Target, a DUF2188 domain-containing protein from Methylocella silvestris: MPLYTFEVFDGEGAISRCVRNLPNRKAALRYAELLKVELAHRPGVEITVLNAEGAVVAQIERASPRAPRDAPRPDG

Starting nanobody: QVQLQESGGGLVQAGGSLRLSCAGSGRPLSDYVVAWFRQAPGKEREFVSSILRIDNLQVYRDSVKGRFTIARDNAANAVYLQMNSLKPEDTAVYYCAAYDVRSGRLYWGQGTQVTVSS

Predicted starting complex, target first:
């Protein structure tokens, strides 16, 4: 199965990089969308998807208007 | 809903290690993205690390990568942050947070103080 790299960047510095074997580009894009949903607790996250040759095959950004809600006072 | 309690903070000398624990109750932590944030006096709360539901993928802020390790223990309903090679700039109150991807809501613990002396 082809290798795909997912670079996660939050605008303040690179924060993660993971590598997955996935059957095709469609599967890599679905995985990147799942990552986007799970990373929505952080504003401004970008995900860059690279193929095995290092070519960018997608760039995915989270919509910035929603900030995570804080429940307790200490964050507040 | 889910309730979180941090523990394991304390005073340590630079270069030392601490292990923070985040114990969940009310709901399994396996249902959440679990994250650590920290806040030093006079500063905004900042992201430290998270462990995703998808493949338990670990995410770190760049300044802690290679020094901190996040891990999930579903049997204990807990998440841990192993902090090695601690520096004075790591001094902060550390907060555990559970992120519900369906609602977009974060649930916060009370925090545990970490103080790194030079």
């Amino acid at each position: 199965m082809p290798l795909y790299t997912f670079e996660v960047f939050d605008g303040e510095g690179a924060i993660s990089r993971c590598v997955r074997n996935l059957p095709n580009r469609k599967a890599a894009l679905r995985y990147a969308e799942l990552l986007k949903v799970e990373l929505a607790h952080r504003p401004g996250v970008e995900i860059t998807v690279l193929n095995a040759e290092g070519a960018v095959v997608a760039q995915i950004e989270r919509a910035s208007p929603r900030a995570p809600r804080d429940a307790p006072r200490p964050d507040g | 809903q889910v309730q979180l309690q941090e523990s394991g903070g304390g005073l340590v000398q630079a270069g030392g290690s601490l292990r923070l624990s985040c114990a969940g109750s009310g709901r399994p932590l396996s249902d959440y993205v679990v994250a650590w944030f920290r806040q030093a006096p006079g500063k905004e709360r900042e992201f430290v690390s998270s462990i995703l539901r998808i493949d338990n993928l670990q995410v770190y802020r760049d300044s802690v990568k290679g020094r901190f390790t996040i891990a999930r223990d579903n049997a204990a309903n807990a998440v841990y942050l192993q902090m090695n090679s601690l520096k004075p700039e790591d001094t902060a109150v550390y907060y555990c947070a559970a992120y519900d991807v369906r609602s977009g809501r974060l649930y916060w613990g009370q925090g545990t103080q970490v103080t790194v002396s030079s």

The site comprised a target helix (Y31, L34, L35, V37, E38, L39), the loop after it (A40, H41, R42) and a strand running through A14, I15, S16, C18 and R20. Numbering was sequential along each chain, without an antibody scheme. All structures and binding outcomes were computational estimates, and none was measured.

In the starting design, CDR2 residues L52, R53 and I54 gathered around the target's E38, while D55 and L57 reached the strand. V33 in CDR1 and V101 in CDR3 also met the helix, and Y99 and framework F47 met the loop. Each round was compared with the parent sequence, the best design up to that point. All mutations were in the nanobody.

Round 1 introduced L52F/R53L in CDR2, and the predicted effect was negative. In the parent, L52 lay against the target's E38 and L39, and R53 engaged E38 through a salt bridge and a backbone hydrogen bond. The variant could not be placed reliably on the target. A bulkier ring at 52 or the lost charge at 53 might have been responsible, but the two were not separated.

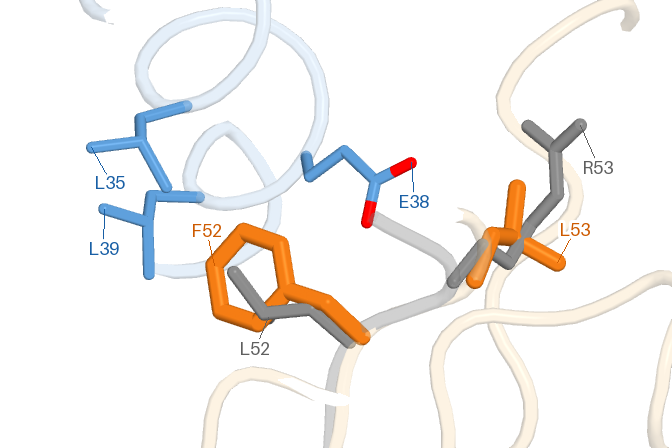
L52F/R53L laid onto the parent's pose near L35, E38 and L39, with old side chains in gray, new ones in orange and target residues in blue. These views use one predicted model apiece and draw its polar contacts as dashes; some don't hold up in repeat predictions, and the text doesn't count them.

V101L, in round 2, left the modelled interface essentially unchanged. Leucine touched the target's V37 and E38 just as valine had, suggesting that this CDR3 position had room for an extra carbon but gained nothing from it. V101 was retained.

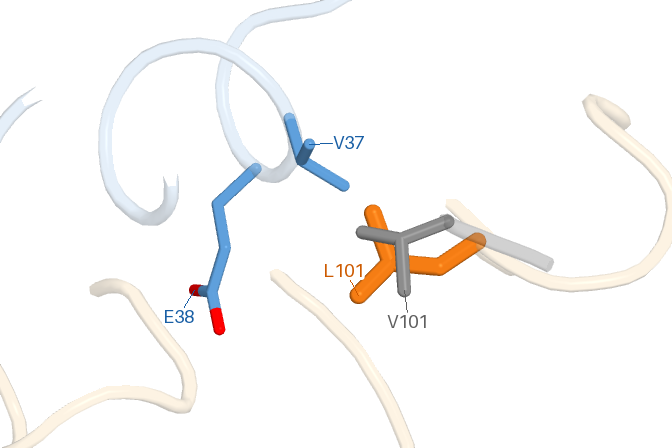
V101L beside the target's V37 and E38.

With I54N in round 3, the modelled interaction got weaker. I54 had rested against Y31, L34 and E38 on the target helix and made a backbone hydrogen bond to E38. Asparagine gave no dependable pose, probably because a polar amide was a poor substitute for hydrocarbon on this largely nonpolar patch.

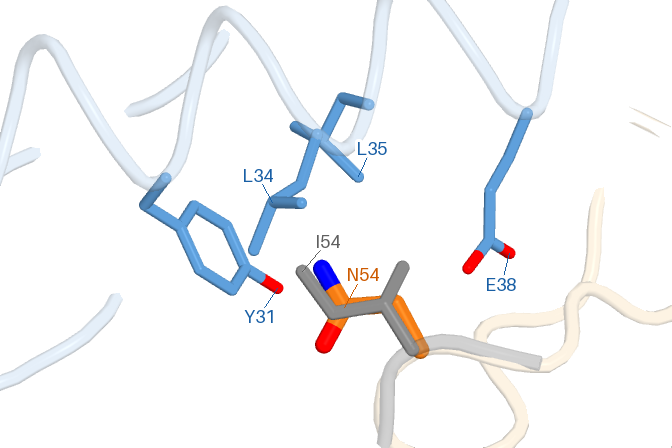
I54N with the target's Y31, L34, L35 and E38.

The round 4 variant, D55Y/G104S, was predicted to bind worse. D55 had formed a salt bridge with the target's R20 and a hydrogen bond with Y31, whereas G104 in CDR3 only grazed R69. The variant's placement was uncertain. Loss of the carboxylate was the likelier cause, although replacing a glycine can also alter a loop.

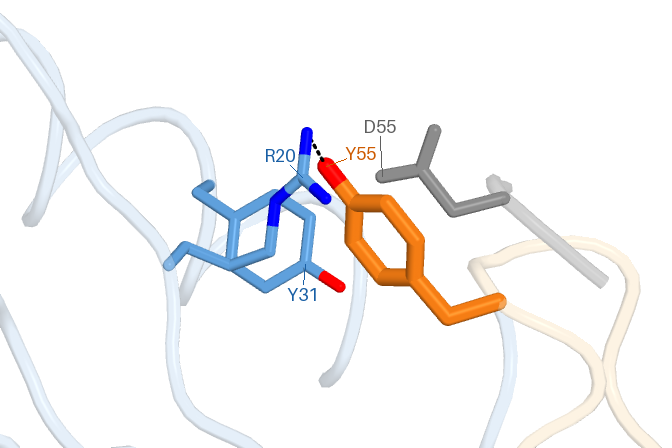
D55Y near the target's R20 and Y31.

Round 5 tested L57V, and the modelled interface improved. Leucine had contacted C18 on the target strand; valine kept that contact and added L35 on the helix, while V101 lost touch with V37. The shorter, branched side chain appeared to fit better between strand and helix. This variant became the parent sequence.

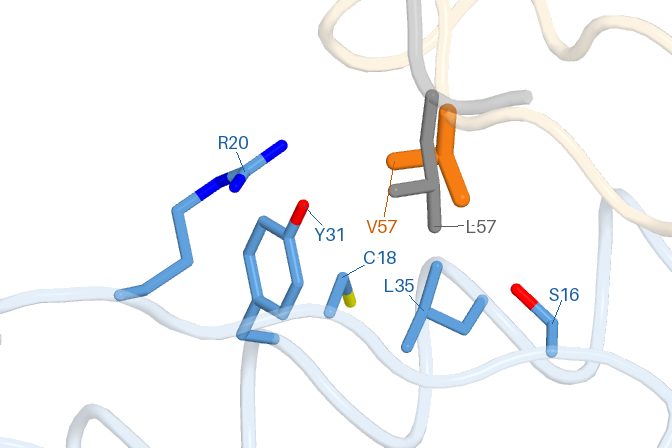
L57V among the target's S16, C18, R20, Y31 and L35.

R53L/V57T followed in round 6, with a strongly negative predicted effect. No reliable complex emerged. The pair removed the charge that R53 offered the target's E38 and put a hydroxyl where V57 had met the nonpolar C18 and L35. Either could have been costly, and R53L was again not tested alone.

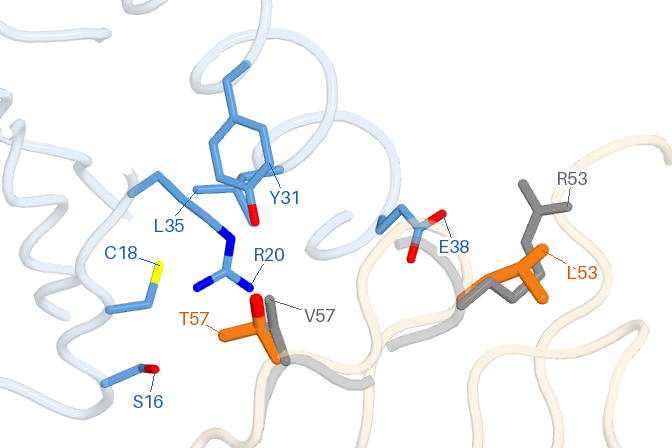
R53L/V57T laid onto the parent's pose, near the target's C18, L35 and E38.

In round 7, R53K/V59I made the modelled interaction stronger. K53 kept the backbone hydrogen bond to the target's E38 but not the salt bridge, so that bridge appeared dispensable. I59, in CDR2, touched S16 as valine had, and a backbone hydrogen bond to S16 passed from the nanobody's Q58 to Y60. These contacts did not clearly explain the gain or assign it to either mutation. Both were carried forward.

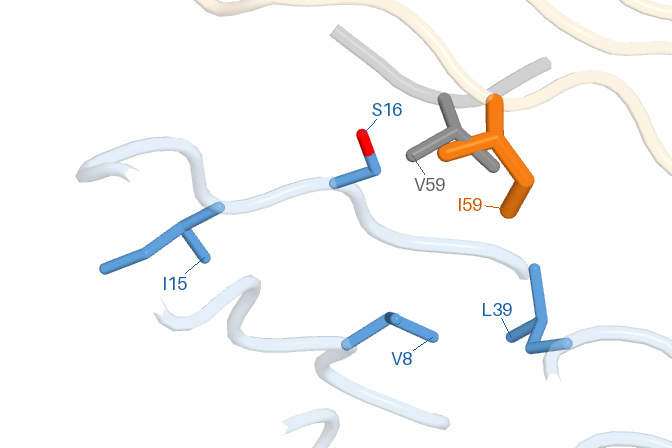
V59I with the target's V8, I15, S16 and L39.

Round 8 made the single mutation D55E, and the modelled interface deteriorated sharply. Glutamate preserved the salt bridge to the target's R20 but lost the close packing against it and the hydrogen bond to Y31. Charge alone was evidently insufficient: the shorter aspartate seemed to hold its carboxylate where it could serve both partners.

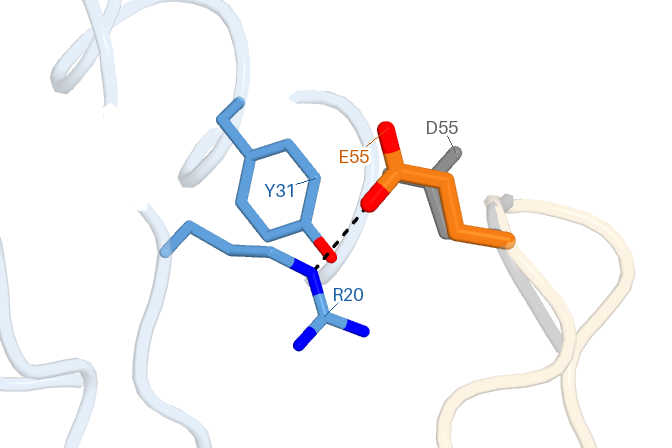
D55E beside the target's R20 and Y31.

The predicted effect of I54F/L106A in round 9 was negative. F54 kept isoleucine's contacts with the target helix and added L35, and the nanobody's S50 gained packing and a hydrogen bond with H41. In CDR3, residue 106 only brushed R69 before and after. The contacts did not account for the decline, and neither mutation could be singled out.

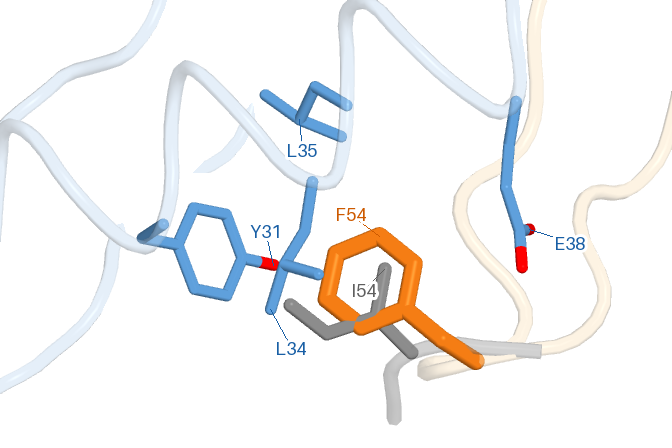
I54F against the target's Y31, L34, L35 and E38.

Round 10 combined V33E/Y99A, and this variant was predicted to bind much worse. V33 had touched the target's E38, and Y99 had covered A40 and H41. The variant had no well-defined position on the target. Placing a carboxylate beside E38 and removing the ring from the loop were both plausible causes.

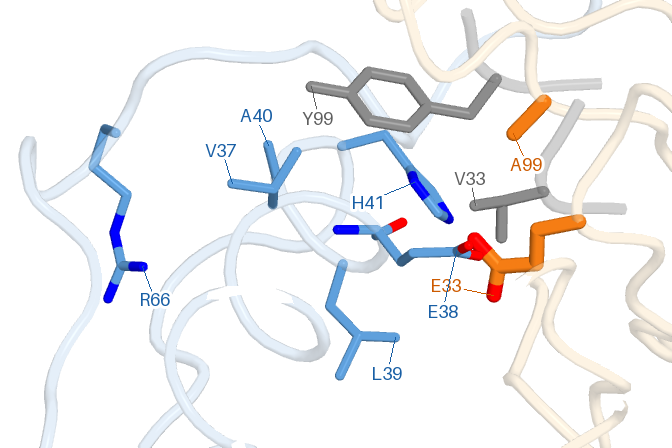
V33E/Y99A near the target's E38, A40 and H41.

Y99F/L106Y, in round 11, had a positive predicted effect. F99 still lay against the target's A40 and H41, suggesting that the tyrosine hydroxyl was unnecessary. Where L106 had only skimmed R69, Y106 hydrogen-bonded to the H41 backbone and touched A71. The nanobody's S50 gained packing and a hydrogen bond with H41, V33 shifted from E38 to H41, and I59 and Y60 lost their contacts with S16. Closer engagement of H41 may have outweighed those losses, though neither mutation was isolated. The pair entered the parent sequence.

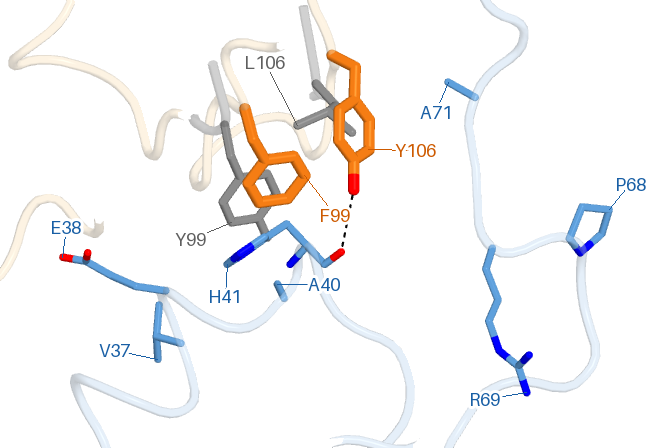
Y99F/L106Y with the target's A40, H41, R69 and A71.

Round 12 restored the original leucine with V57L, and the modelled interaction weakened. Residue 57 kept the target's C18 but lost L35, mirroring round 5. Elsewhere, the nanobody's D62 left I15 and V101 left V37. The result supported a better fit for valine between strand and helix, now in a second sequence background.

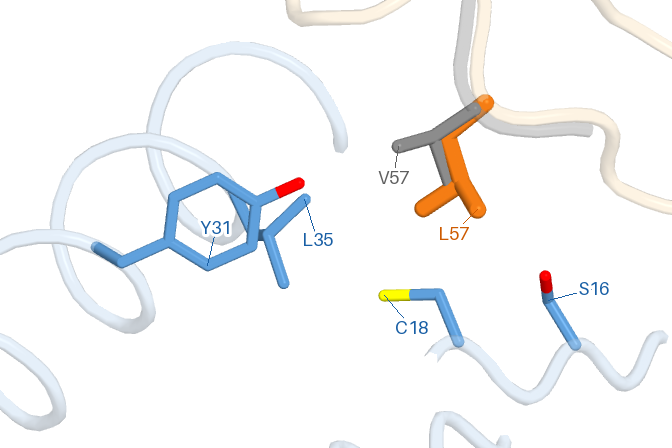
V57L near the target's S16, C18, Y31 and L35.

With D55W in round 13, the modelled interface deteriorated. Tryptophan spread over the target's F6, C18, R20 and Y31 and made a backbone hydrogen bond to R20, but gave up the salt bridge and the hydrogen bond to Y31. The nanobody's V33, I54 and K65 gained contacts, whereas F47 left A14, and Y60 and D62 lost main-chain hydrogen bonds to I15 and G13. Broader packing apparently did not repay the lost polar interactions.

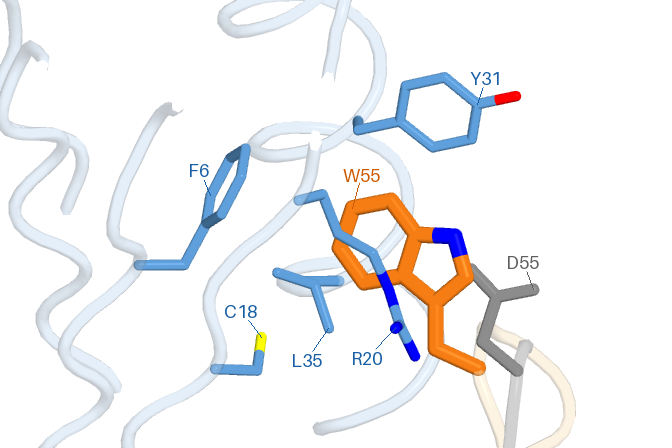
D55W among the target's F6, C18, R20, Y31 and L35.

Round 14 introduced I54Y/V101S, which made the modelled interaction much weaker. Y54 retained the target's L34 and the backbone hydrogen bond to E38 but no longer packed against Y31 or E38. S101 scarcely reached V37 and E38, which valine had contacted. New contacts from the nanobody's K53 to E38 and W108 to A71 did not compensate. Both mutations reduced packing on the helix, so either may have contributed.

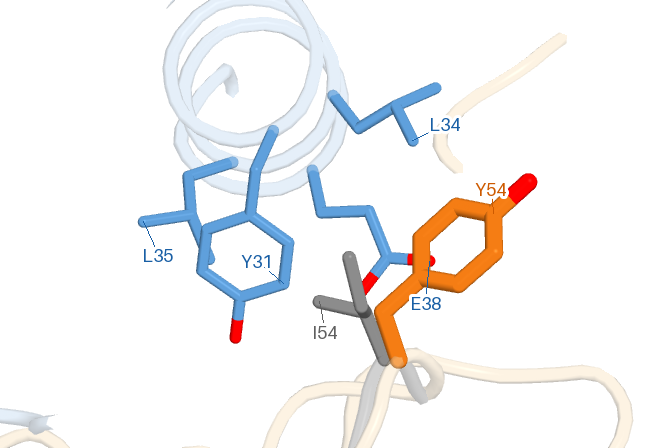
I54Y with the target's Y31, L34, L35 and E38.

The I59L variant of round 15 was predicted to bind better. In the parent, I59 had touched the target's L39; leucine instead reached A14, I15 and S16 on the strand and R42 in the loop. The nanobody's K53 gained packing against E38, while D62 lost I15. Because the two residues are isomers, the benefit probably came from shape, with the more distant branch of leucine spanning strand and loop. L59 was kept.

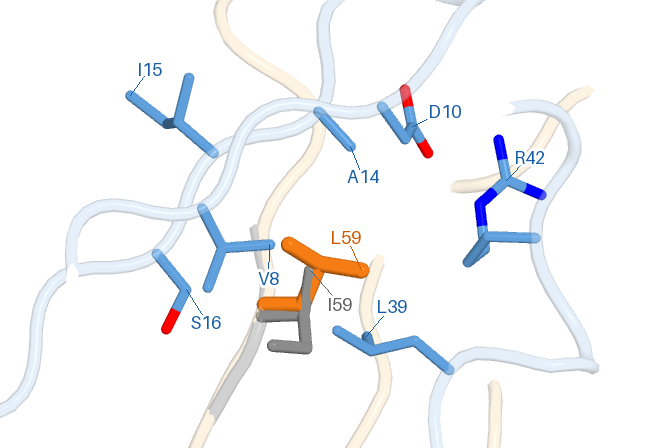
I59L with the target's A14, I15, S16, L39 and R42.

For D55R/V101I in round 16, the predicted effect was strongly negative. D55 had engaged the target's R20 and Y31, and V101 had touched E38; the variant yielded no trustworthy pose. Repulsion between the new arginine and R20 was the more likely explanation, given that leucine had been tolerated at 101, but V101I was not tested alone.

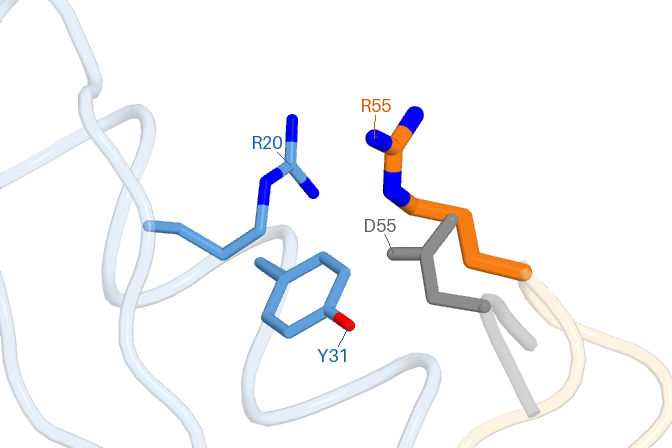
D55R near the target's R20 and Y31.

Round 17 tested I54R, and the modelled interface deteriorated markedly. Arginine kept contact with the target's Y31 and L34 and the backbone hydrogen bond to E38, but it lost the packing against E38 and formed no salt bridge with it. As with asparagine, a polar side chain seemed ill suited to this patch.

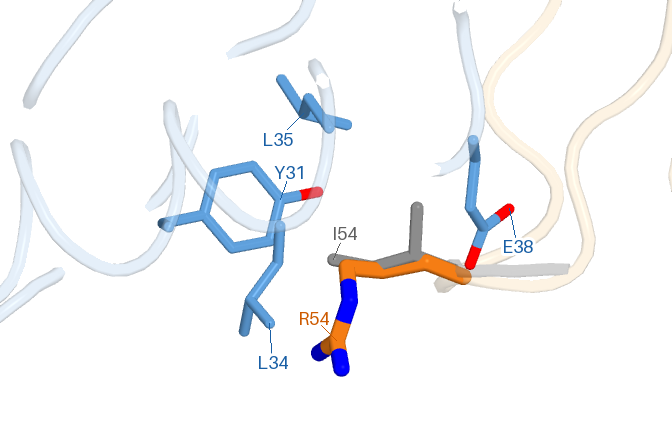
I54R beside the target's Y31, L34, L35 and E38.

The best design overall came from round 15 and carried R53K/L57V/V59L/Y99F/L106Y. Its interface was modelled with confidence, and it was predicted to bind far better than the starting nanobody.

Final sequence: QVQLQESGGGLVQAGGSLRLSCAGSGRPLSDYVVAWFRQAPGKEREFVSSILKIDNVQLYRDSVKGRFTIARDNAANAVYLQMNSLKPEDTAVYYCAAFDVRSGRYYWGQGTQVTVSS

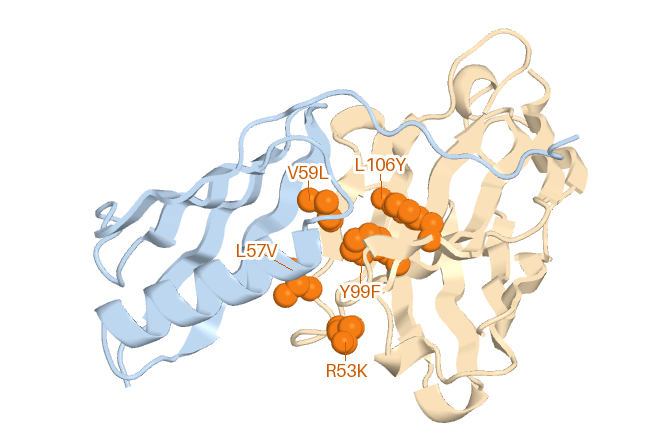
The final complex, with the target in pale blue, the nanobody in pale orange and side chains that differ from the start as orange spheres.

Overall, the predictions favored a binder whose CDR2 spanned the target's helix and strand with closely fitting side chains. They preferred isoleucine at 54 against Y31, L34 and E38, aspartate at 55 for both R20 and Y31, valine at 57 between C18 and L35, and leucine at 59 between the strand and R42. L52 and K53 completed the contacts around E38, with lysine serving without a salt bridge. At the target's H41, the favored arrangement combined F99 and Y106, adopted as a pair, with the nanobody's V33 and S50. Valine or leucine sufficed at 101.

The predictions disfavored polar or charged residues at 54, leucine at 57 and every replacement tried for D55, even glutamate. Aromatics at 52 or 54, leucine at 53, threonine at 57, glutamate at 33, alanine at 99 and serine at 101 appeared only in unfavorable pairs, so the case against each was less certain. Side-chain shape and the placement of polar groups appeared to matter more to this target than added bulk.